Student: The target is a bacterial MarR family transcriptional regulator: MELDNCINYLLSTSQNRVFKHFKSLLSPYNITPAEYGVLNCLINSNLNTPKAIGNTLNLEPSTISGILDKMSKKDLITRQTDNENRRTVLINSTNKAKDLWPTLEKKAYQLNNHYFANLTNEETVVFKKILLKINKTTF

The starting binder is a 75-residue minibinder: SSSDESLAGLLRRADQTYVLAQNAGDDDDEIEELEEELEELAREVEEPSEDNEELRRMVLMQIFLQLSFLEKDRQ

Predicted complex (target, then binder):
């Protein structure tokens, strides 16, 4: 099988290209793509526990914990222990993060516009649908 | 995944390590540590422990792709 017919190769190289572009758009603000994803969960989806954020981003607990630690050091989030359930940690975005968010969201739209510009609306819908099917396919 | 970690388990660890490296920002020390972790995972994958040679080669290729992408990103 030629590499350009191999799904793993196609997805890996495409993901890397899109990621490098998004990283370049976000780097002036000292934000990584994963940190954007966490802020999206907090601000757009009101998901405020590490478990909920990790599940949404498809990240294991140790991975999301590392990302949150780094975001806390950048003053992008704070942690709060729930007084009624001390085992529960609540994640909040800071004023710094909220002030940045409109700019970061604009960069995400810019990224999408760049890659979807060569697609029709129907192609974009099918593309998203195919990716979601892949994510749900068990092996 | 502890004492007899499968190739699928090793690939999963590599993918999570790669996500952290992709999102380390300009922290070269963190990126280097995570690249070393990927190299260690590749060495674990190279150890002959099962009959599934094709899967082993595919997992190695993925880890080497991840390392190659991280190196190019830093240039």
């Amino acid at each position: 099988m030629e590499l350009d017919n191999c799904i793993n190769y196609l997805l890996s190289t495409s993901q890397n290209r899109v990621f490098k572009h998004f990283k370049s758009l976000l780097s002036p603000y000292n934000i990584t793509p994963a940190e954007y994803g966490v802020l999206n969960c907090l601000i757009n989806s009101n998901l405020n526990t590490p478990k909920a954020i990790g599940n949404t981003l498809n990240l294991e607990p140790s991975t999301i914990s590392g990302i949150l630690d780094k975001m806390s050091k950048k003053d992008l989030i704070t942690r709060q222990t729930d007084n009624e359930n001390r085992r529960t940690v609540l994640i909040n975005s800071t004023n710094k993060a909220k002030d940045l968010w409109p700019t970061l969201e604009k960069k995400a739209y810019q990224l999408n516009n760049h890659y979807f510009a060569n697609l029709t609306n129907e192609e974009t819908v099918v593309f998203k649908k195919i990716l979601l099917k892949i994510n749900k396919t068990t092996f | 995944s502890s004492s007899d970690e499968s190739l699928a388990g090793l690939l999963r660890r590599a993918d999570q390590t790669y996500v952290l490296a992709q999102n380390a920002g300009d922290d070269d020390d963190e990126i280097e540590e995570l690249e070393e972790e990927l190299e260690e995972l590749a060495r674990e994958v190279e150890e002959p422990s099962e009959d599934n040679e094709e899967l082993r080669r595919m997992v190695l290729m993925q880890i080497f792709l991840q390392l190659s992408f991280l190196e190019k990103d830093r240039q």

All structures and binding effects here are model predictions, not experimental findings.

Is Arg12Tyr+Glu30Ile expected to keep, gain or lose binding? Binder Arg12 in helix 1 and Glu30 in helix 2 form salt bridges with target Glu60 and Lys70, respectively.

Tutor: It is likely to lose binding, and no reliable complex emerges. Removing the complementary charges probably hurts, though either replacement could be responsible.

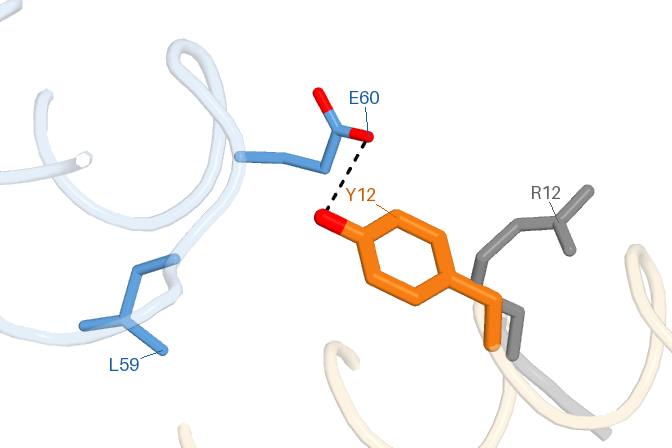
Arg12Tyr beside target Leu59 and Glu60, with the old side chain gray, the new one orange and target residues blue. The close-ups each come from a single predicted structure, whose polar contacts are dashed; some don't hold up in repeat predictions, and the text doesn't count them.

Student: How does Leu65Ala alter recognition? This helix 3 leucine rests against target Tyr9.

Tutor: Predicted recognition worsens, with no dependable binding arrangement. Alanine is probably too short to cover the aromatic ring.

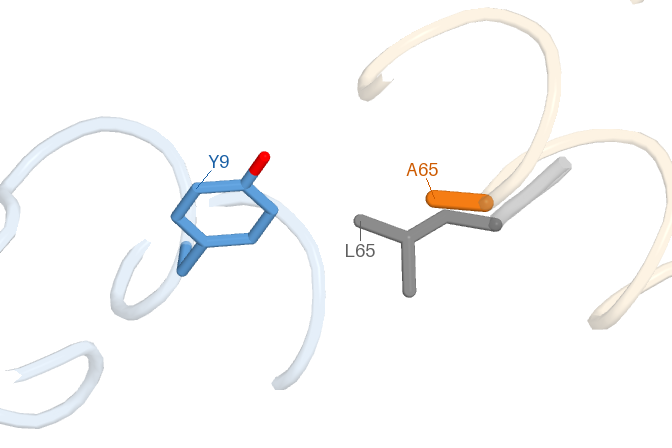
Leu65Ala beside target Tyr9.

Student: Is binding impaired by Gln22Arg? The helix 1 glutamine lies against target Phe19.

Tutor: No, predicted binding is enhanced, making this the best design so far. Arginine keeps the Phe19 contact and hydrogen-bonds to target Gln15 and Asn16. Its longer reach and hydrogen-bond donors probably explain the gain.

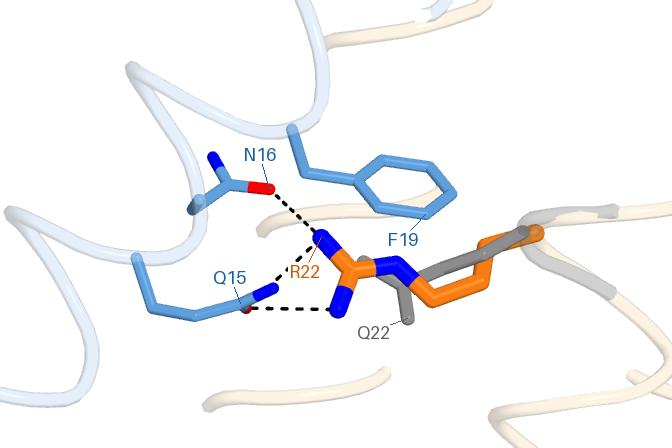
Gln22Arg with target Gln15, Asn16 and Phe19.

Student: Would Leu34Arg+Gln62Thr bind less well than that? Binder Leu34 in helix 2 has no lasting target contact; Gln62 in helix 3 hydrogen-bonds to target Asn8.

Tutor: No, it is predicted to bind better, and both replacements stay. Thr62 keeps the bond, while Arg34 makes no lasting contact. Binder Met58 and Met61 now meet target Asn8 and Cys6, and binder Asp27 pairs with target Lys70, though binder Arg12 loses its salt bridge. Smaller threonine may let helix 3 settle closer, but neither replacement is isolated.

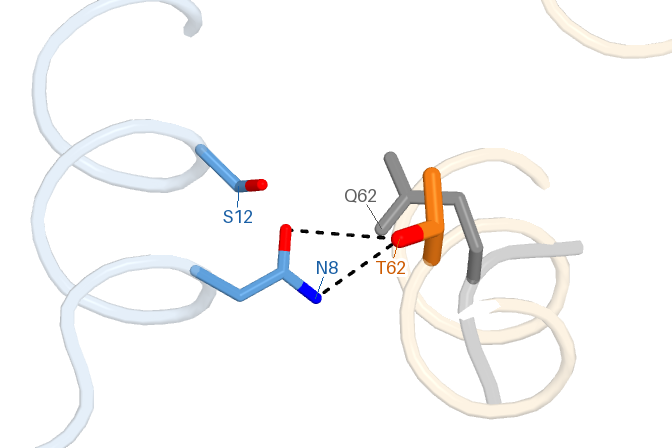
Gln62Thr with target Asn8 and Ser12.

Student: Is Arg22Ser+Leu65Ala worth it? Binder Arg22 contacts target Gln15, Asn16 and Phe19, and Leu65 covers target Tyr9.

Tutor: Probably not; predicted binding falls sharply, leaving no credible complex. Leu65Ala hurts by itself, and serine presumably lacks arginine's reach.

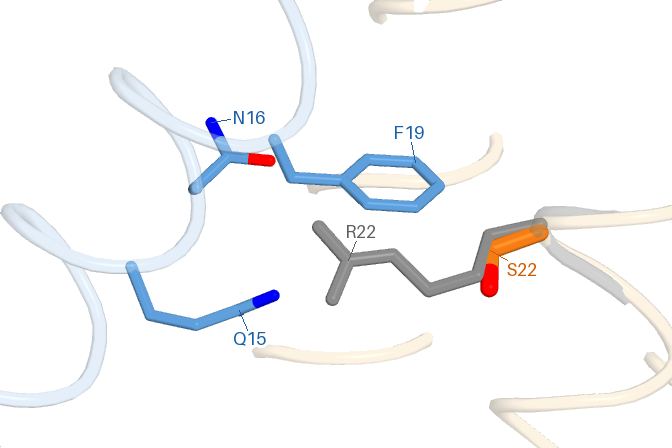
Arg22Ser with target Gln15, Asn16 and Phe19.

Student: What is expected from Leu20Phe+Leu65Tyr? Binder Leu20 in helix 1 touches target Thr63, and Leu65 touches target Tyr9.

Tutor: A large loss of binding is likely, with the binder's placement unresolved. Either ring might crowd a space that suits leucine.

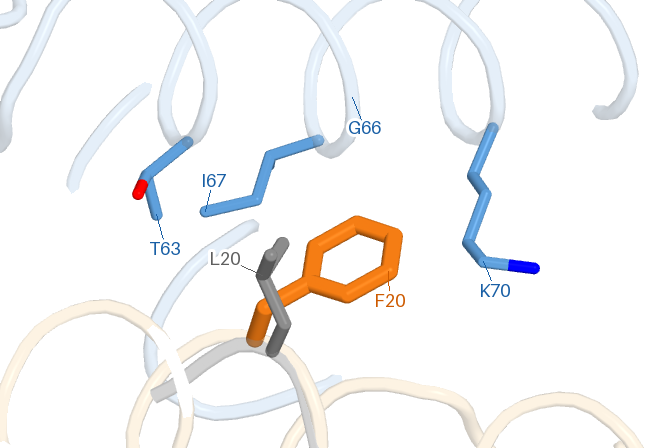
Leu20Phe with target Thr63, Gly66, Ile67 and Lys70.

Student: How does Ala8Lys+Lys72Glu affect recognition? Binder Ala8 in helix 1 touches the target's last residue, Phe139; Lys72 in helix 3 has no steady partner.

Tutor: Predicted recognition improves, so both carry forward. Lys8 lies against Phe139 and hydrogen-bonds to its backbone. Glu72 hydrogen-bonds to target Asn16 and forms a salt bridge with target Lys20, where lysine would offer a like charge. Either could drive the gain, which comes despite lost contacts with target Ala34 and the loss of binder Asp27's salt bridge.

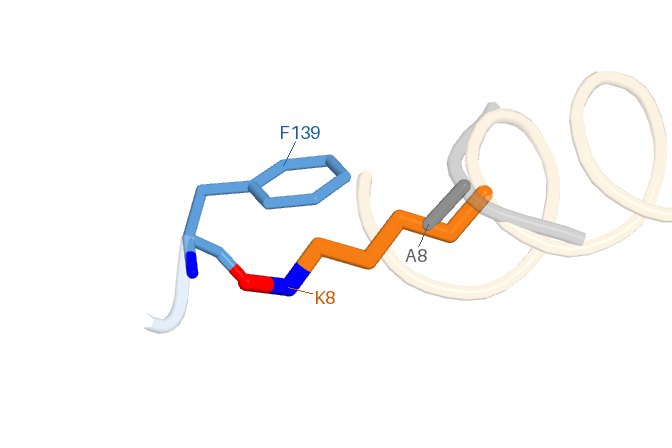
Ala8Lys beside target Phe139.

Student: Does Gln16Glu+Glu30Gln impair binding? Binder Gln16 in helix 1 nestles against target Leu59 and Glu60, hydrogen-bonding to the Glu60 backbone and Thr63. Binder Glu30 pairs with target Lys70.

Tutor: Yes, severely, in the prediction. The binder sits differently, and neither new residue holds a target contact. An acid introduced near Glu60 and an acid removed near Lys70 could both contribute.

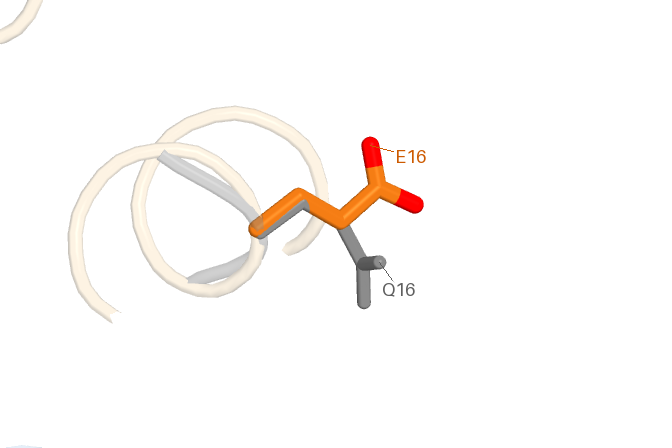
Gln16Glu, with the old binder overlaid on the new pose and no target residue close enough to draw.

Student: Would Ser2Pro bind less well than the best design so far? This serine at the start of helix 1 has no steady target contact.

Tutor: No, about as well by prediction, so serine stays. Proline makes no lasting contact either, and helices often tolerate it in their first turn.

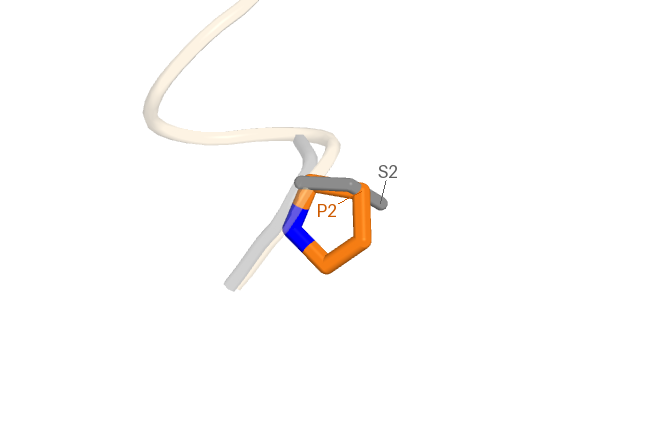
Ser2Pro, with no target residue near enough to draw.

Student: Is Gln16Glu+Arg22Gln worthwhile? Binder Gln16 contacts target Leu59, Glu60 and Thr63; Arg22 contacts target Gln15, Asn16 and Phe19.

Tutor: Probably not; binding is predicted to fall. Glu16 keeps glutamine's contacts but puts negative charge near Glu60. Gln22 still touches Phe19 but lacks arginine's hydrogen bonds. Both plausibly cost something.

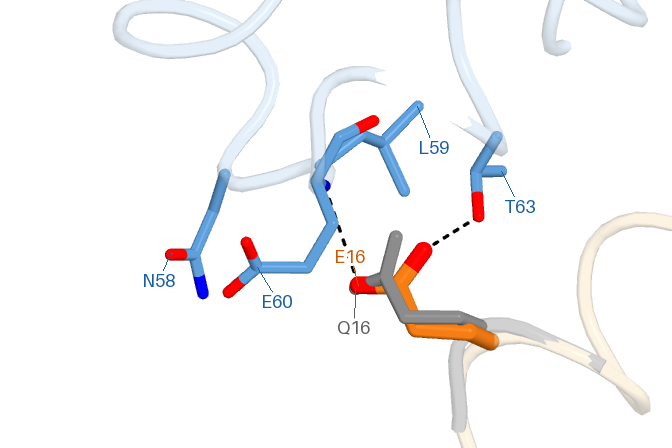
Gln16Glu with target Asn58, Leu59, Glu60 and Thr63.

Student: Should Arg12Asn+Glu72Met keep, gain or lose binding? Binder Arg12 again forms a salt bridge with target Glu60, while Glu72 engages target Asn16 and Lys20.

Tutor: It is likely to keep it, and the best design so far stands. Asn12 hydrogen-bonds to Glu60, while Met72 only grazes Lys20. Apparently neither salt bridge is essential here.

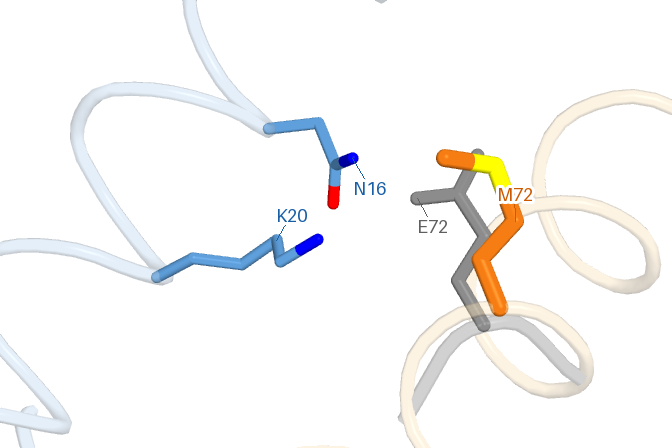
Glu72Met with target Asn16 and Lys20.

Student: How does Arg22Leu+Leu65Phe change recognition? Binder Arg22 bonds to target Gln15 and Asn16 beside Phe19, and Leu65 meets target Tyr9.

Tutor: Predicted recognition worsens greatly, and no trustworthy complex forms. Leucine cannot make arginine's hydrogen bonds, and phenylalanine may fit poorly against Tyr9.

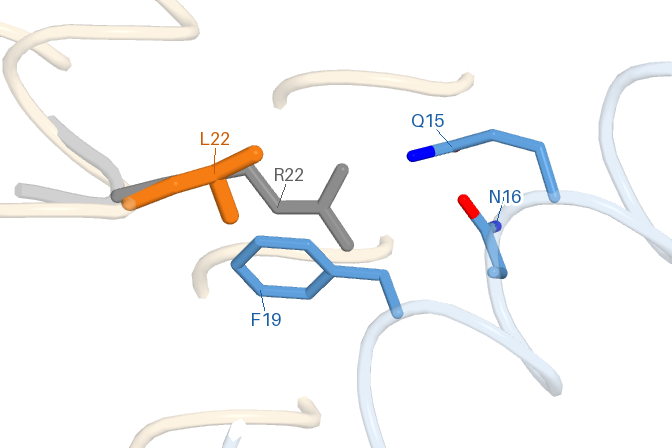
Arg22Leu with target Gln15, Asn16 and Phe19.

Student: Is binding impaired by Leu65Phe+Asp73Lys? In helix 3, Leu65 contacts target Tyr9, while Asp73 only brushes target Lys20 and Lys23.

Tutor: Yes, predicted binding drops steeply, without a reliable arrangement. Lys73 could repel those lysines. Every design with a ring at binder position 65 so far fares badly too, though always alongside another replacement.

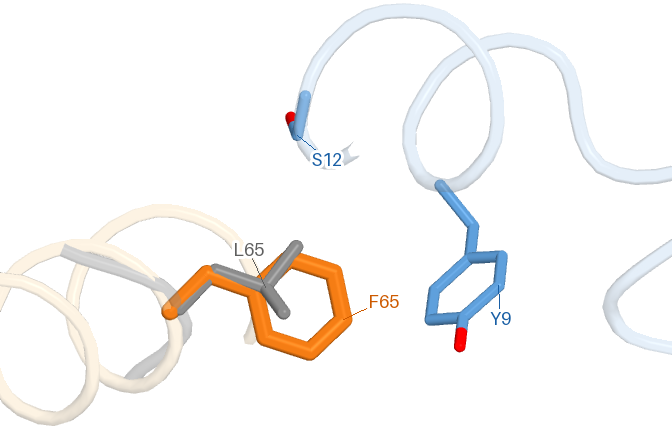
Leu65Phe overlaid on the earlier design's pose, with target Tyr9 and Ser12.

Student: Would Gln16Asn+Met61Gln bind less well? Binder Gln16 contacts target Leu59, Glu60 and Thr63; Met61 in helix 3 lies against target Cys6 and Tyr9.

Tutor: No, it is predicted to bind better and becomes the best design so far. Asn16 keeps glutamine's hydrogen bonds and also nestles against Thr63. Gln61 trades methionine's packing for a hydrogen bond to target Asn8, while binder Arg22 loses its bond to target Gln15. Either amide may fit its polar surroundings better.

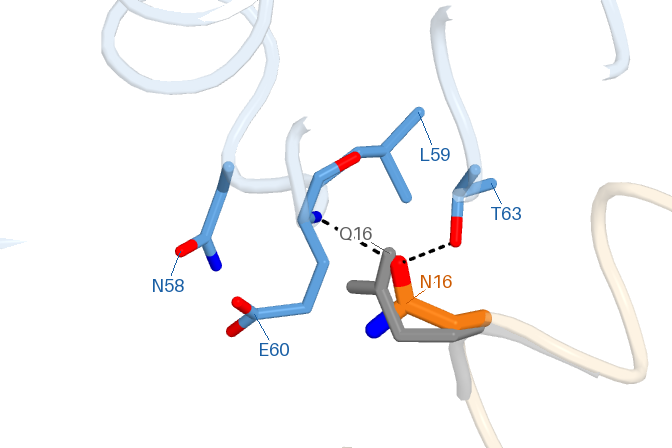
Gln16Asn with target Asn58, Leu59, Glu60 and Thr63.

Student: Is Lys8Pro+Leu41Ile worth it? Binder Lys8 touches and hydrogen-bonds to target Phe139; Leu41 in helix 2 has no steady target contact.

Tutor: Probably not; weaker binding is predicted. Pro8 touches Phe139 but cannot donate a hydrogen bond, and it may distort helix 1, where Asn16 loses contact with target Leu59. Ile41 stays off the interface, though an effect on folding remains possible.

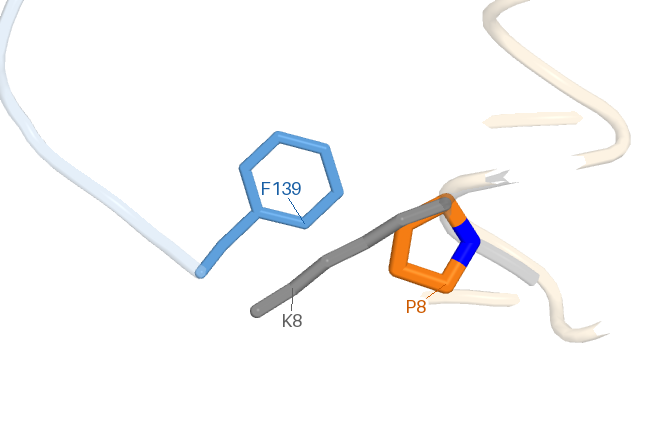
Lys8Pro beside target Phe139.

Student: What is expected from Asp27Ser+Glu30Arg? Binder Asp27, in a loop, skims target Lys70, and Glu30 forms a salt bridge with it.

Tutor: It is likely to lose a great deal of binding. Neither new residue keeps a target contact, despite gains elsewhere for binder Arg22 and Asn23. Stripping both acids and adding a positive charge probably disfavors the approach to Lys70.

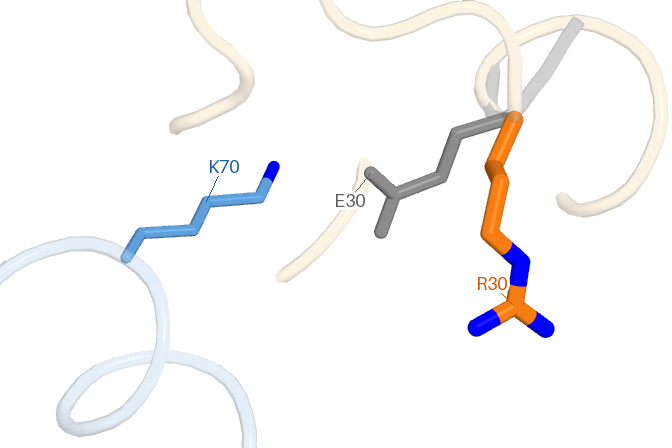
Glu30Arg beside target Lys70.

Student: Which design is best overall, and what does this target want?

Tutor: The best carries Ala8Lys+Gln16Asn+Gln22Arg+Leu34Arg+Met61Gln+Gln62Thr+Lys72Glu, with a confidently modelled interface and far better predicted binding than the start: SSSDESLKGLLRRADNTYVLARNAGDDDDEIEEREEELEELAREVEEPSEDNEELRRMVLQTIFLQLSFLEEDRQ

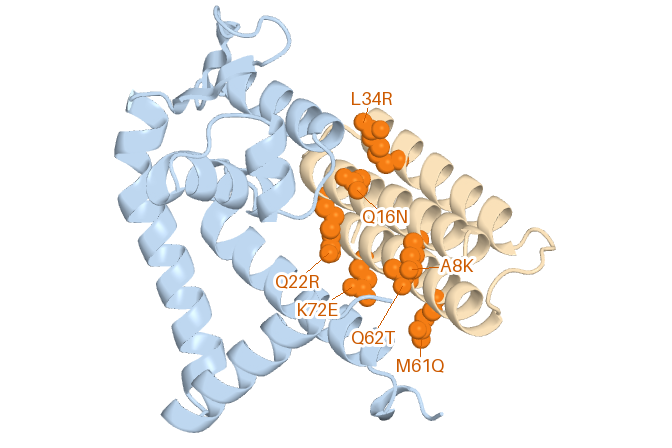
The final complex, with the target pale blue, the binder pale orange and side chains differing from the start as orange spheres.

Tutor: The predictions favor an interface carried by binder helices 1 and 3. The clearest preferences, each isolated by a single replacement, are binder Arg22 reaching target Asn16 and Phe19, and binder Leu65 covering target Tyr9.

Paired replacements suggest a hydrogen-bond donor at binder position 8 for target Phe139, a neutral amide at 16 for target Glu60 and Thr63, polar side chains at 61 and 62 for target Asn8, and an acid at 30 for target Lys70. Binder positions 12 and 72 appear more forgiving. Binder Val19, Leu20, Asn23 and Phe69 add contacts whose individual worth is untested.

The predictions argue against alanine at binder position 65 and, less certainly, rings at 20 or 65, shorter side chains at 22, proline at 8, an acid at 16, and positive charges at 30 or 73 facing the target's lysines.